The target is a PqqD family protein from Nocardioides, and the sequence used here may be just one domain of it. The site is a largely hydrophobic patch formed by beta strands and neighbouring loops, and the binder is an 88-residue miniprotein.

Target sequence: MTDSGSSAAGVEPDDRAGAGGPADAGTAVWRRATSTAYVESADESDQRVVVLDLDHLELPPYVFEGSAAQIWGCIDGDRTVAEIVHDLAEAFEVPDDVVGPDVREFVDRLRDLGLIVADDVS

Starting binder sequence: SEKAYRRSVDKAVVETLINKIEELIAAEENAEDLKNLEDMLALLEALLAEIGVEPDVDLLDRKVDEIKDDFADFMKEYRANKRRRAAQ

Structure prediction before any mutation:
Amino acid sequence: MTDSGSSAAGVEPDDRAGAGGPADAGTAVWRRATSTAYVESADESDQRVVVLDLDHLELPPYVFEGSAAQIWGCIDGDRTVAEIVHDLAEAFEVPDDVVGPDVREFVDRLRDLGLIVADDVS
Amino acid sequence: SEKAYRRSVDKAVVETLINKIEELIAAEENAEDLKNLEDMLALLEALLAEIGVEPDVDLLDRKVDEIKDDFADFMKEYRANKRRRAAQ
Repeated sequence: MTDSGSSAAGVEPDDRAGAGGPADAGTAVWRRATSTAYVESADESDQRVVVLDLDHLELPPYVFEGSAAQIWGCIDGDRTVAEIVHDLAEAFEVPDDVVGPDVREFVDRLRDLGLIVADDVS
Repeated sequence: SEKAYRRSVDKAVVETLINKIEELIAAEENAEDLKNLEDMLALLEALLAEIGVEPDVDLLDRKVDEIKDDFADFMKEYRANKRRRAAQ
């Protein structure tokens, strides 16, 4: 598998990185992929995010609600998974290890779907 | 209700596409490409307005699916035109 467009046009080479993520999960900073677009609901009773992969519009939209929408809101290009876990644990008033597994699982799923990408912390 | 939920998702999808087109318009300098972007924007805005008033959610779902296909085709041609000009 070759995601090789980056060297000729300055595009990122690893919009679907299947191998390098586990070792760096706690240190990587996560952001939405450039092909990912979303709209958050403004409805006061509704914590919902509708997400599209603009490169695969044949797929149904992803709809995140509740804690999934809150995790999505934390993926801002400035936080590692550990920081997201800490921020959400603080907001939910629970220890980090209560929310940590679910956050990591969801982030891994978003990465596998190609909706988010890691930036290496240098 | 289910119909209200589906309508809200349809609306969000179209709004997301509008946002993308507006982003492209803001960055585009080629007059022909701008016209094409504005034409797509007008179609999206018309569908968004229709979502606000049309009671038949099954029809709206189909129209949103169609506009997603049209948008994907539009983007392929738009990017191809940009590549073509860059090669000249």

Every structure and binding outcome below is computed, and none has been measured.

In the starting complex, the binder's first helix lies across the strands. Its Y5 rests against target R48, to which its S8 makes a hydrogen bond. Further along, binder V9 meets target V63, A12 meets V50, V13 meets L52 and P61, T16 meets A37, Y38 and L52, L17 meets L52, and K20 meets L54. From the third helix, binder K68 and F71 lean on target L57 in a loop.

Each design adds a mutation to the reference, meaning the best design so far, and is compared with it. The starting binder is the first reference.

## Design 1: K68L

The predicted verdict on K68L is that binding worsens. The binder's lysine, on the third helix, hydrogen-bonds to the backbone of target L57 and L59 and also lies against L57. Leucine has no polar tip to make those bonds, and it only grazes target L52 and L57. It seems to give up both kinds of contact for little in return, so K68 stays.

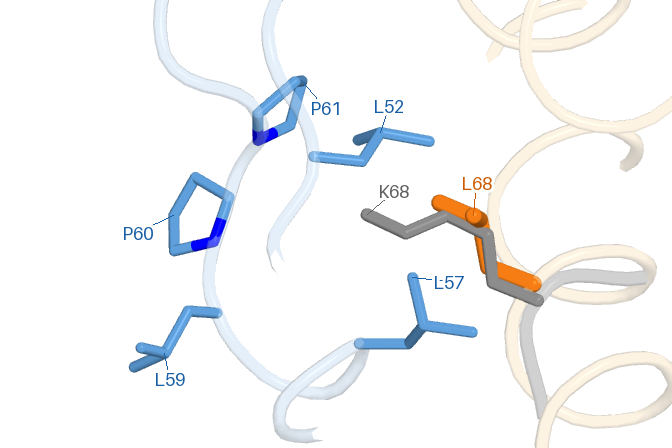
K68L near target L52, L57, L59, P60 and P61, with the old side chain in gray, the new one in orange and target residues in blue. Only one of the repeated predictions is pictured each time, with dashes for its possible hydrogen bonds; the text counts only contacts that most of the models share.

## Design 2: V13L

For V13L, computed binding to the target is much lower. The binder's valine, on the first helix, fits against both L52 and P61 of the target. Leucine keeps only L52, and the hydrogen bond from binder S8 to target R48 also disappears. Although both side chains are hydrophobic, leucine is longer and branches further from the backbone, which may keep the helix from settling in the same way. The reference keeps its valine.

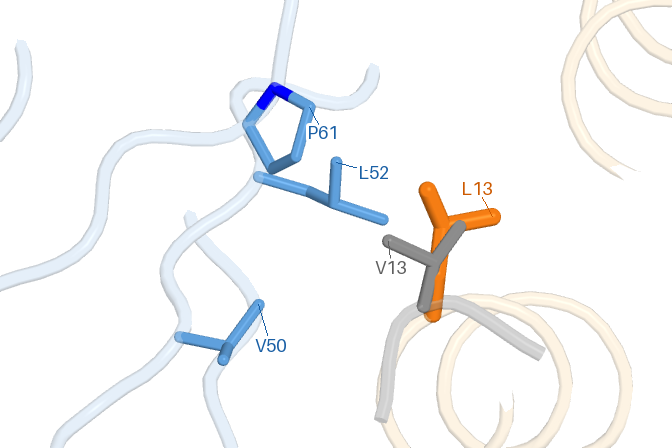
V13L with target V50, L52 and P61.

## Design 3: Y5S

With Y5S, the binder is predicted to bind more strongly than the reference. The tyrosine near the start of the first helix lies against target R48, whereas serine makes no lasting contact with the target.

The changes spread along the interface. Binder V9 picks up target P61, and binder N19 and K20 form hydrogen bonds to the backbone of target Y38 and T34, respectively. Meanwhile, the bonds from binder S8 to target R48 and from binder K68 to target L59 are lost. The benefit may come from this readjustment, since the serine offers nothing directly. Y5S is carried forward as the new reference.

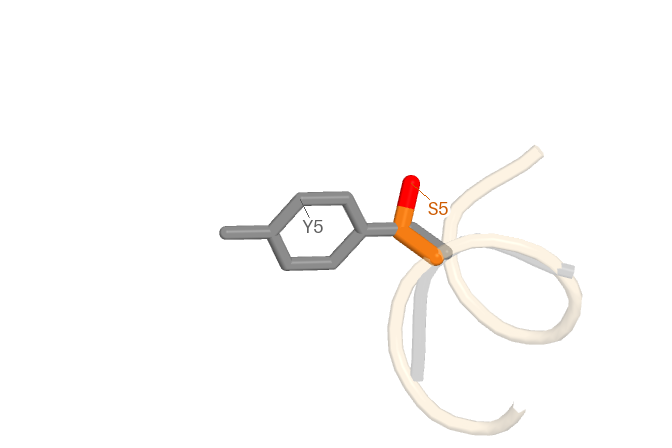
Y5S, with the old binder laid onto the new pose and no target residue near enough to be drawn.

## Design 4: L17M

According to the model, L17M likely diminishes binding by a wide margin. The binder's leucine, on the first helix, sits against target L52. With methionine, the complex cannot be placed reliably, so there are no new contacts to interpret. One possibility is that a flexible, unbranched chain cannot supply the firm shape of leucine here. The mutation is dropped.

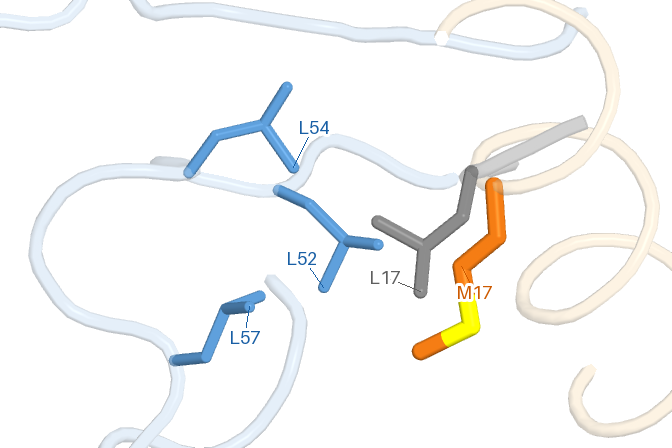
L17M with target L52, L54 and L57.

## Design 5: V13L with serine at position 5

Tested on the Y5S reference, V13L is predicted to weaken binding sharply. Once again, the binder's valine touches target L52 and P61, while leucine reaches only L52. This time no other contact is lost, which suggests that the difficulty lies in the local fit and does not depend on losing the binder's S8 hydrogen bond. V13 remains.

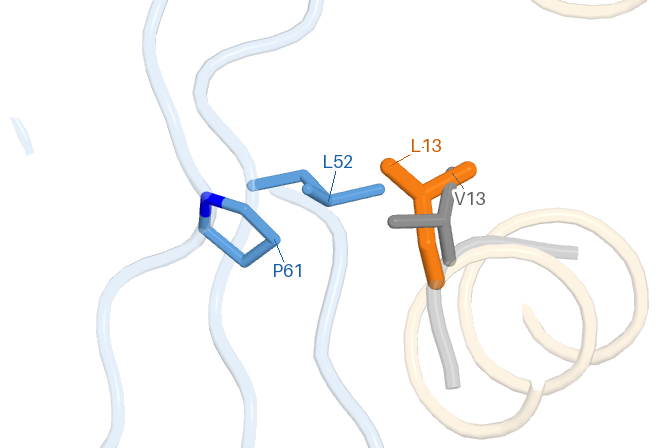
V13L with target L52 and P61.

## Design 6: K20E

Swapping in K20E is expected to leave a far weaker binder. In the reference, this first-helix lysine hydrogen-bonds to the backbone of target T34 and lies along target A37 and L54. Glutamate retains only L54. It is shorter and oppositely charged, and cannot donate a hydrogen bond to a backbone carbonyl.

Elsewhere, binder N19 loses its bond to target Y38, binder F71 leaves target L54, and the salt bridge between binder R79 and target D55 breaks. Only the bond from binder K68 to target L59 returns. The charge reversal appears to unsettle both helices, and K20 is kept.

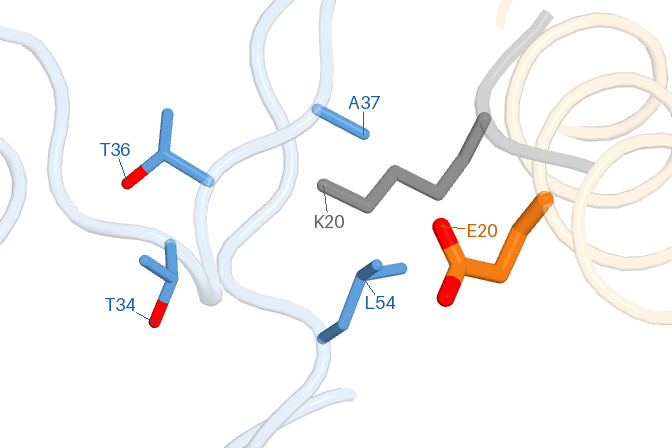
K20E with target T34, T36, A37 and L54.

## Design 7: N19Y

The computed verdict on N19Y is weaker binding. The binder's asparagine, on the first helix, touches target V39 and hydrogen-bonds to the backbone of target Y38. Tyrosine preserves the V39 contact but not the bond. A short amide is well suited to pairing with a strand's backbone, and the larger ring apparently offers nothing to replace that. The reference is unchanged.

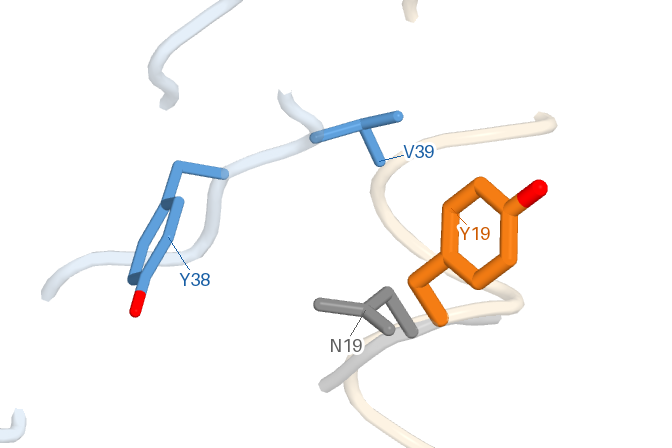
N19Y with target Y38 and V39.

## Design 8: N19G

For N19G, predicted binding is much lower. Glycine has no side chain, so the binder loses both the bond to target Y38 and the contact with target V39. Binder V9 also slips off target P61. Glycine tends to destabilize helices as well, which could help explain why it fares worse than tyrosine, a residue that at least still reaches V39. N19 stays.

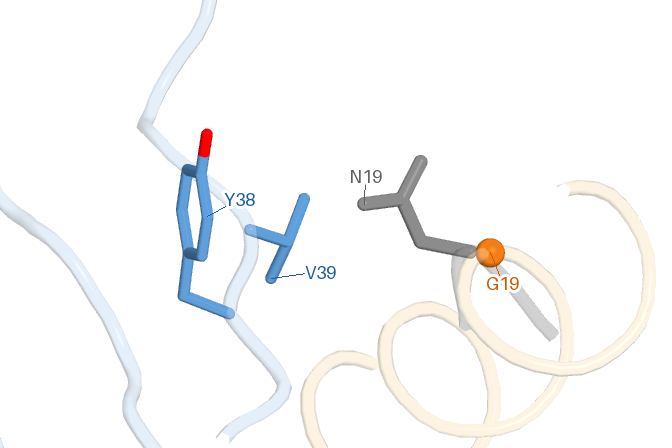
N19G with target Y38 and V39.

## Design 9: E15T

With E15T, the binder is modelled to bind far more weakly than the reference. The glutamate on its first helix only brushes target V39, and threonine makes fuller contact with it.

However, binder N19 and K20 lose their bonds to the backbone of target Y38 and T34, and K20 leaves target A37. In exchange, the bonds from binder S8 to target R48 and from binder K68 to target L59 return. This trade does not clearly account for so large a drop, though threonine's low helix propensity may contribute. The mutation is set aside.

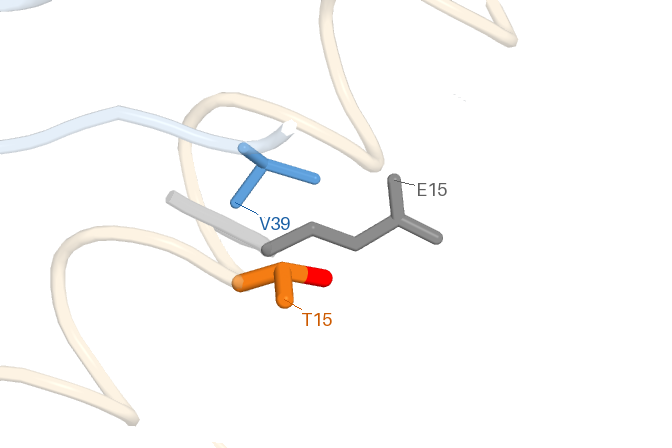
E15T with target V39.

## Design 10: T16I

From what the model says, T16I likely enhances binding. The binder's threonine sits on the first helix against target A37, Y38, V39 and L52. Isoleucine keeps all of these and also reaches target V50. It branches at the same point as threonine but replaces the hydroxyl with a longer hydrocarbon arm, which plausibly fills this hydrophobic surface better.

Binder S8 bonds to target R48 again, V9 regains target V63, and K68 recovers its bond to target L59. Binder N19 and K20 give up their backbone bonds, and K20 leaves target A37. Nearly the same exchange accompanied E15T, with the opposite outcome, so the isoleucine's own fit is the likelier cause. T16I joins Y5S in the new reference.

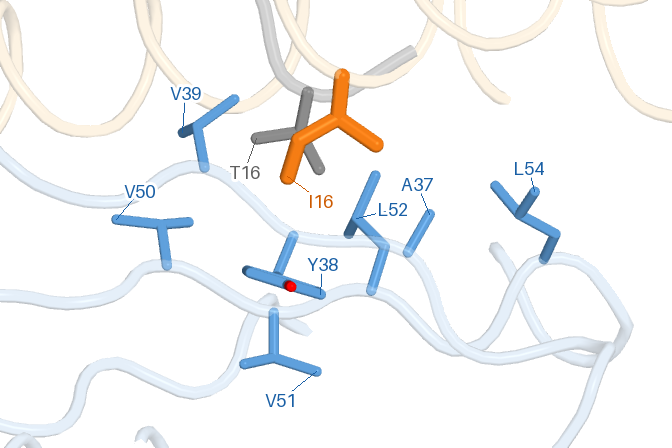
T16I with target A37, Y38, V39, V50, V51, L52 and L54.

## Design 11: S5Y

In the computational screen, S5Y is predicted to leave binding about the same. Restoring the binder's original tyrosine brings back a contact with target R48 that serine lacks, to no evident benefit. The earlier advantage of serine is not seen with I16 present, so it seems to depend on the rest of the binder. The reference keeps S5.

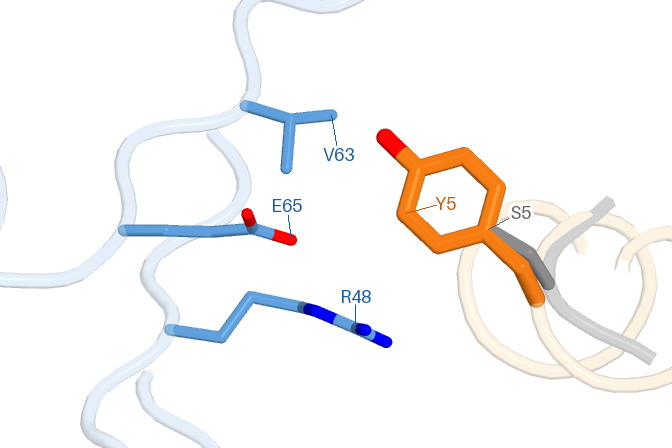
S5Y with target R48, V63 and E65.

## Design 12: V13F

Introducing V13F is predicted to make a much weaker binder. Where the binder's valine touches target L52 and P61, phenylalanine touches L52 and L57, and the binder shifts on the target. Binder K20 regains target T34 and A37, but binder S8, V9 and A12 come away from target R48, V63 and V50, respectively. The ring probably needs more room than the site allows and displaces the early part of the helix. V13 is retained.

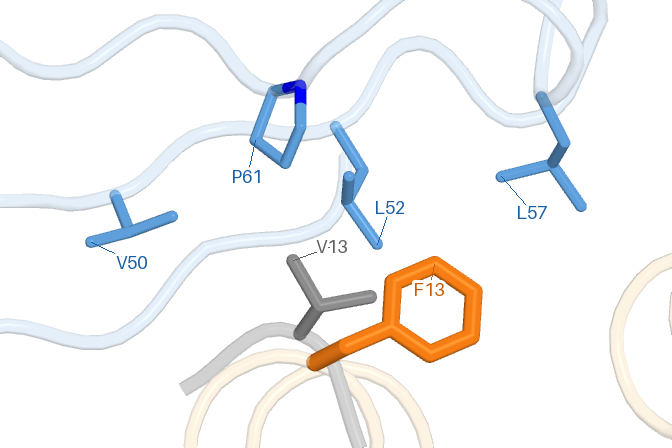
V13F with target V50, L52, L57 and P61.

## Design 13: R79L

The predicted verdict on R79L is that binding holds roughly steady. The arginine on the binder's third helix forms a salt bridge with target D55, while leucine has no persistent target contact. Salt bridges exposed to water often contribute little, because both charges are well solvated when apart, and that may apply here. With no gain, R79 stays.

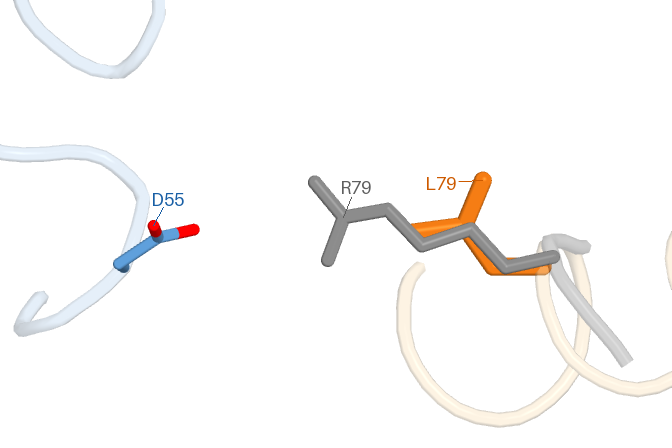
R79L with target D55.

## Design 14: K68V

For K68V, computed binding is about level with the reference. Valine loses the binder lysine's bonds to the backbone of target L57 and L59 but still rests against L57. Binder V13 also loses its contact with target L52.

Those hydrogen bonds therefore look dispensable in this setting. Keeping a good L57 contact may be what separates valine from the leucine of design 1, although the two were tested on different references. K68 is kept.

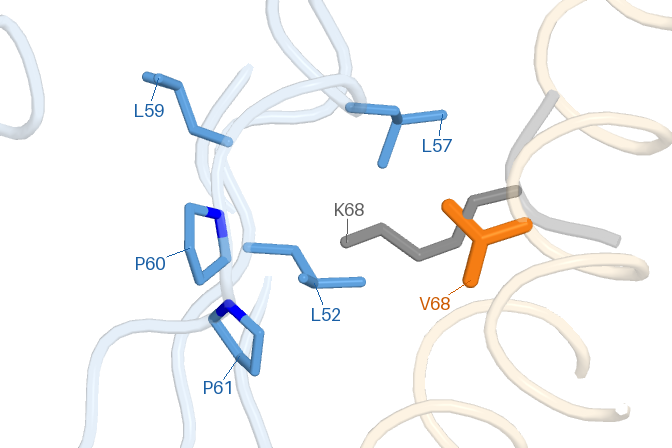
K68V with target L52, L57, L59, P60 and P61.

## Design 15: E15N

With E15N, the binder is expected to bind about as strongly as the reference. Asparagine, like the glutamate it replaces, only skims target V39. The negative charge at this binder position thus appears unnecessary, and the result for threonine may reflect its branched shape or the earlier reference. The mutation is not adopted.

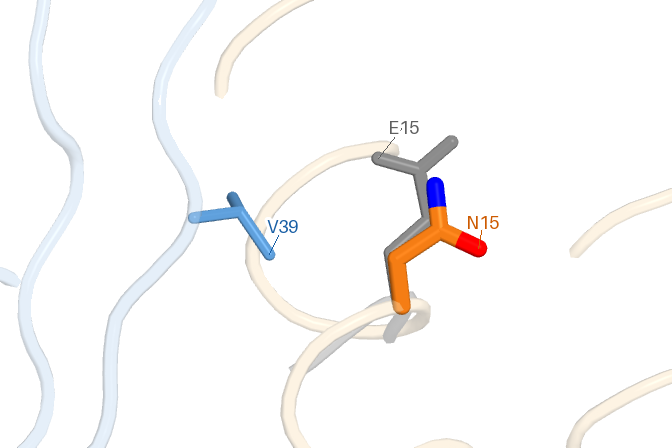
E15N with target V39.

## Design 16: A72D

The model suggests that A72D has little effect on binding. The alanine on the binder's third helix scarcely reaches target L57. Aspartate makes closer contact with L57 but brings its negative charge near target E58. The added contact and the repulsion may cancel, or both may simply be small. A72 remains.

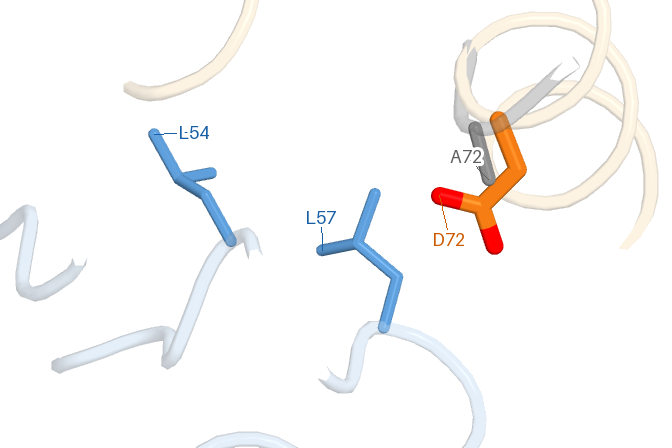
A72D with target L54 and L57.

## Design 17: I16Y

In the screen, I16Y is predicted to weaken binding greatly. The binder's isoleucine nestles among target A37, Y38, V39, V50 and L52, whereas the tyrosine variant yields no dependable placement on the target. Its contacts cannot be read, but a long, rigid ring is probably too bulky for a space that accepts threonine and favors isoleucine. I16 stays.

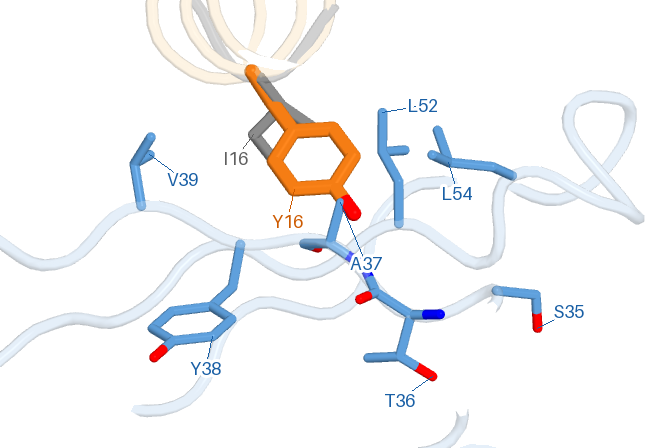
I16Y, with the variant laid onto the earlier design's pose, beside target S35, T36, A37, Y38, V39, L52 and L54.

## Design 18: D10L

Swapping in D10L is expected to leave an equally good binder, more or less. Neither aspartate nor leucine at this first-helix position holds a contact with the target. Extra hydrophobicity presumably has nothing to act on here, and the reference is unchanged.

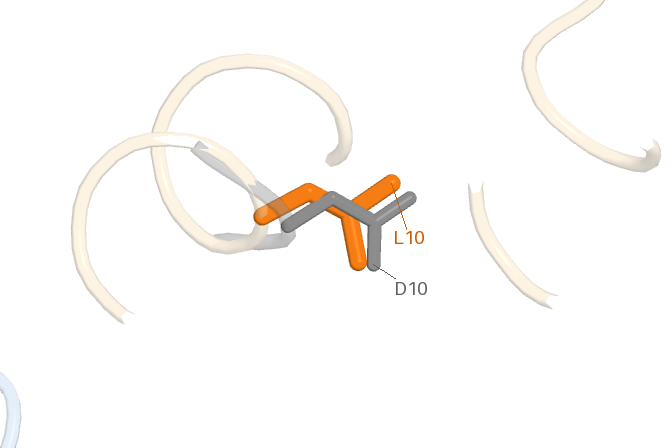
D10L, with no target residue near enough to be drawn.

## The best design

The best design is design 10, which carries Y5S+T16I. It is predicted to bind far better than the starting binder, and its interface is modelled with confidence.

Final binder sequence: SEKASRRSVDKAVVEILINKIEELIAAEENAEDLKNLEDMLALLEALLAEIGVEPDVDLLDRKVDEIKDDFADFMKEYRANKRRRAAQ

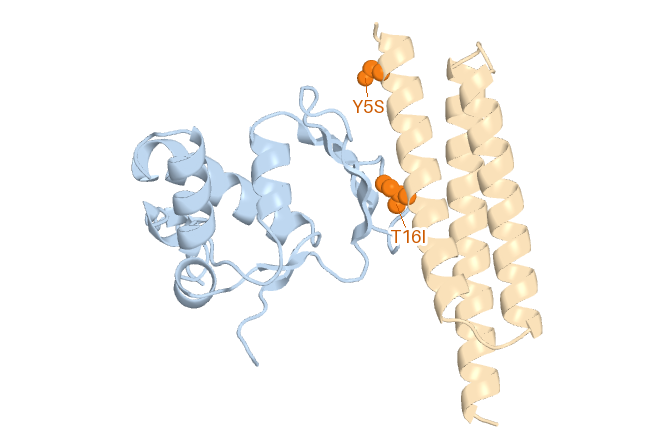
The whole final complex, with the target in pale blue, the binder in pale orange and the side chains that differ from the start as orange spheres.

## What this target wants from a binder

The predictions favor a helix that lays closely fitting aliphatic side chains across the target's strands. Binder position 16 does best with isoleucine, which spans target A37, Y38, V39, V50 and L52. Position 13 favors valine against target L52 and P61, and position 17 favors leucine against L52. Binder S8, V9 and A12 extend the interface to target R48, V63 and V50, and binder F71 covers target L57, though none of these four was varied.

Further along the first helix, the predictions favor asparagine at binder position 19 and lysine at 20. Both were varied only before T16I, which removes their backbone hydrogen bonds. On the third helix, position 68 accepts lysine or valine, each touching target L57. With I16 in place, binder positions 5, 10, 15, 72 and 79 tolerate the substitutions tried.

The changes to avoid in the binder are larger side chains at 13, tyrosine at 16, methionine at 17, glycine or tyrosine at 19 and glutamate at 20. Threonine at 15 and leucine at 68 also fare poorly where tested. Overall, the predictions favor the right size and shape at the hydrophobic centre over added bulk or extra contacts at the rim.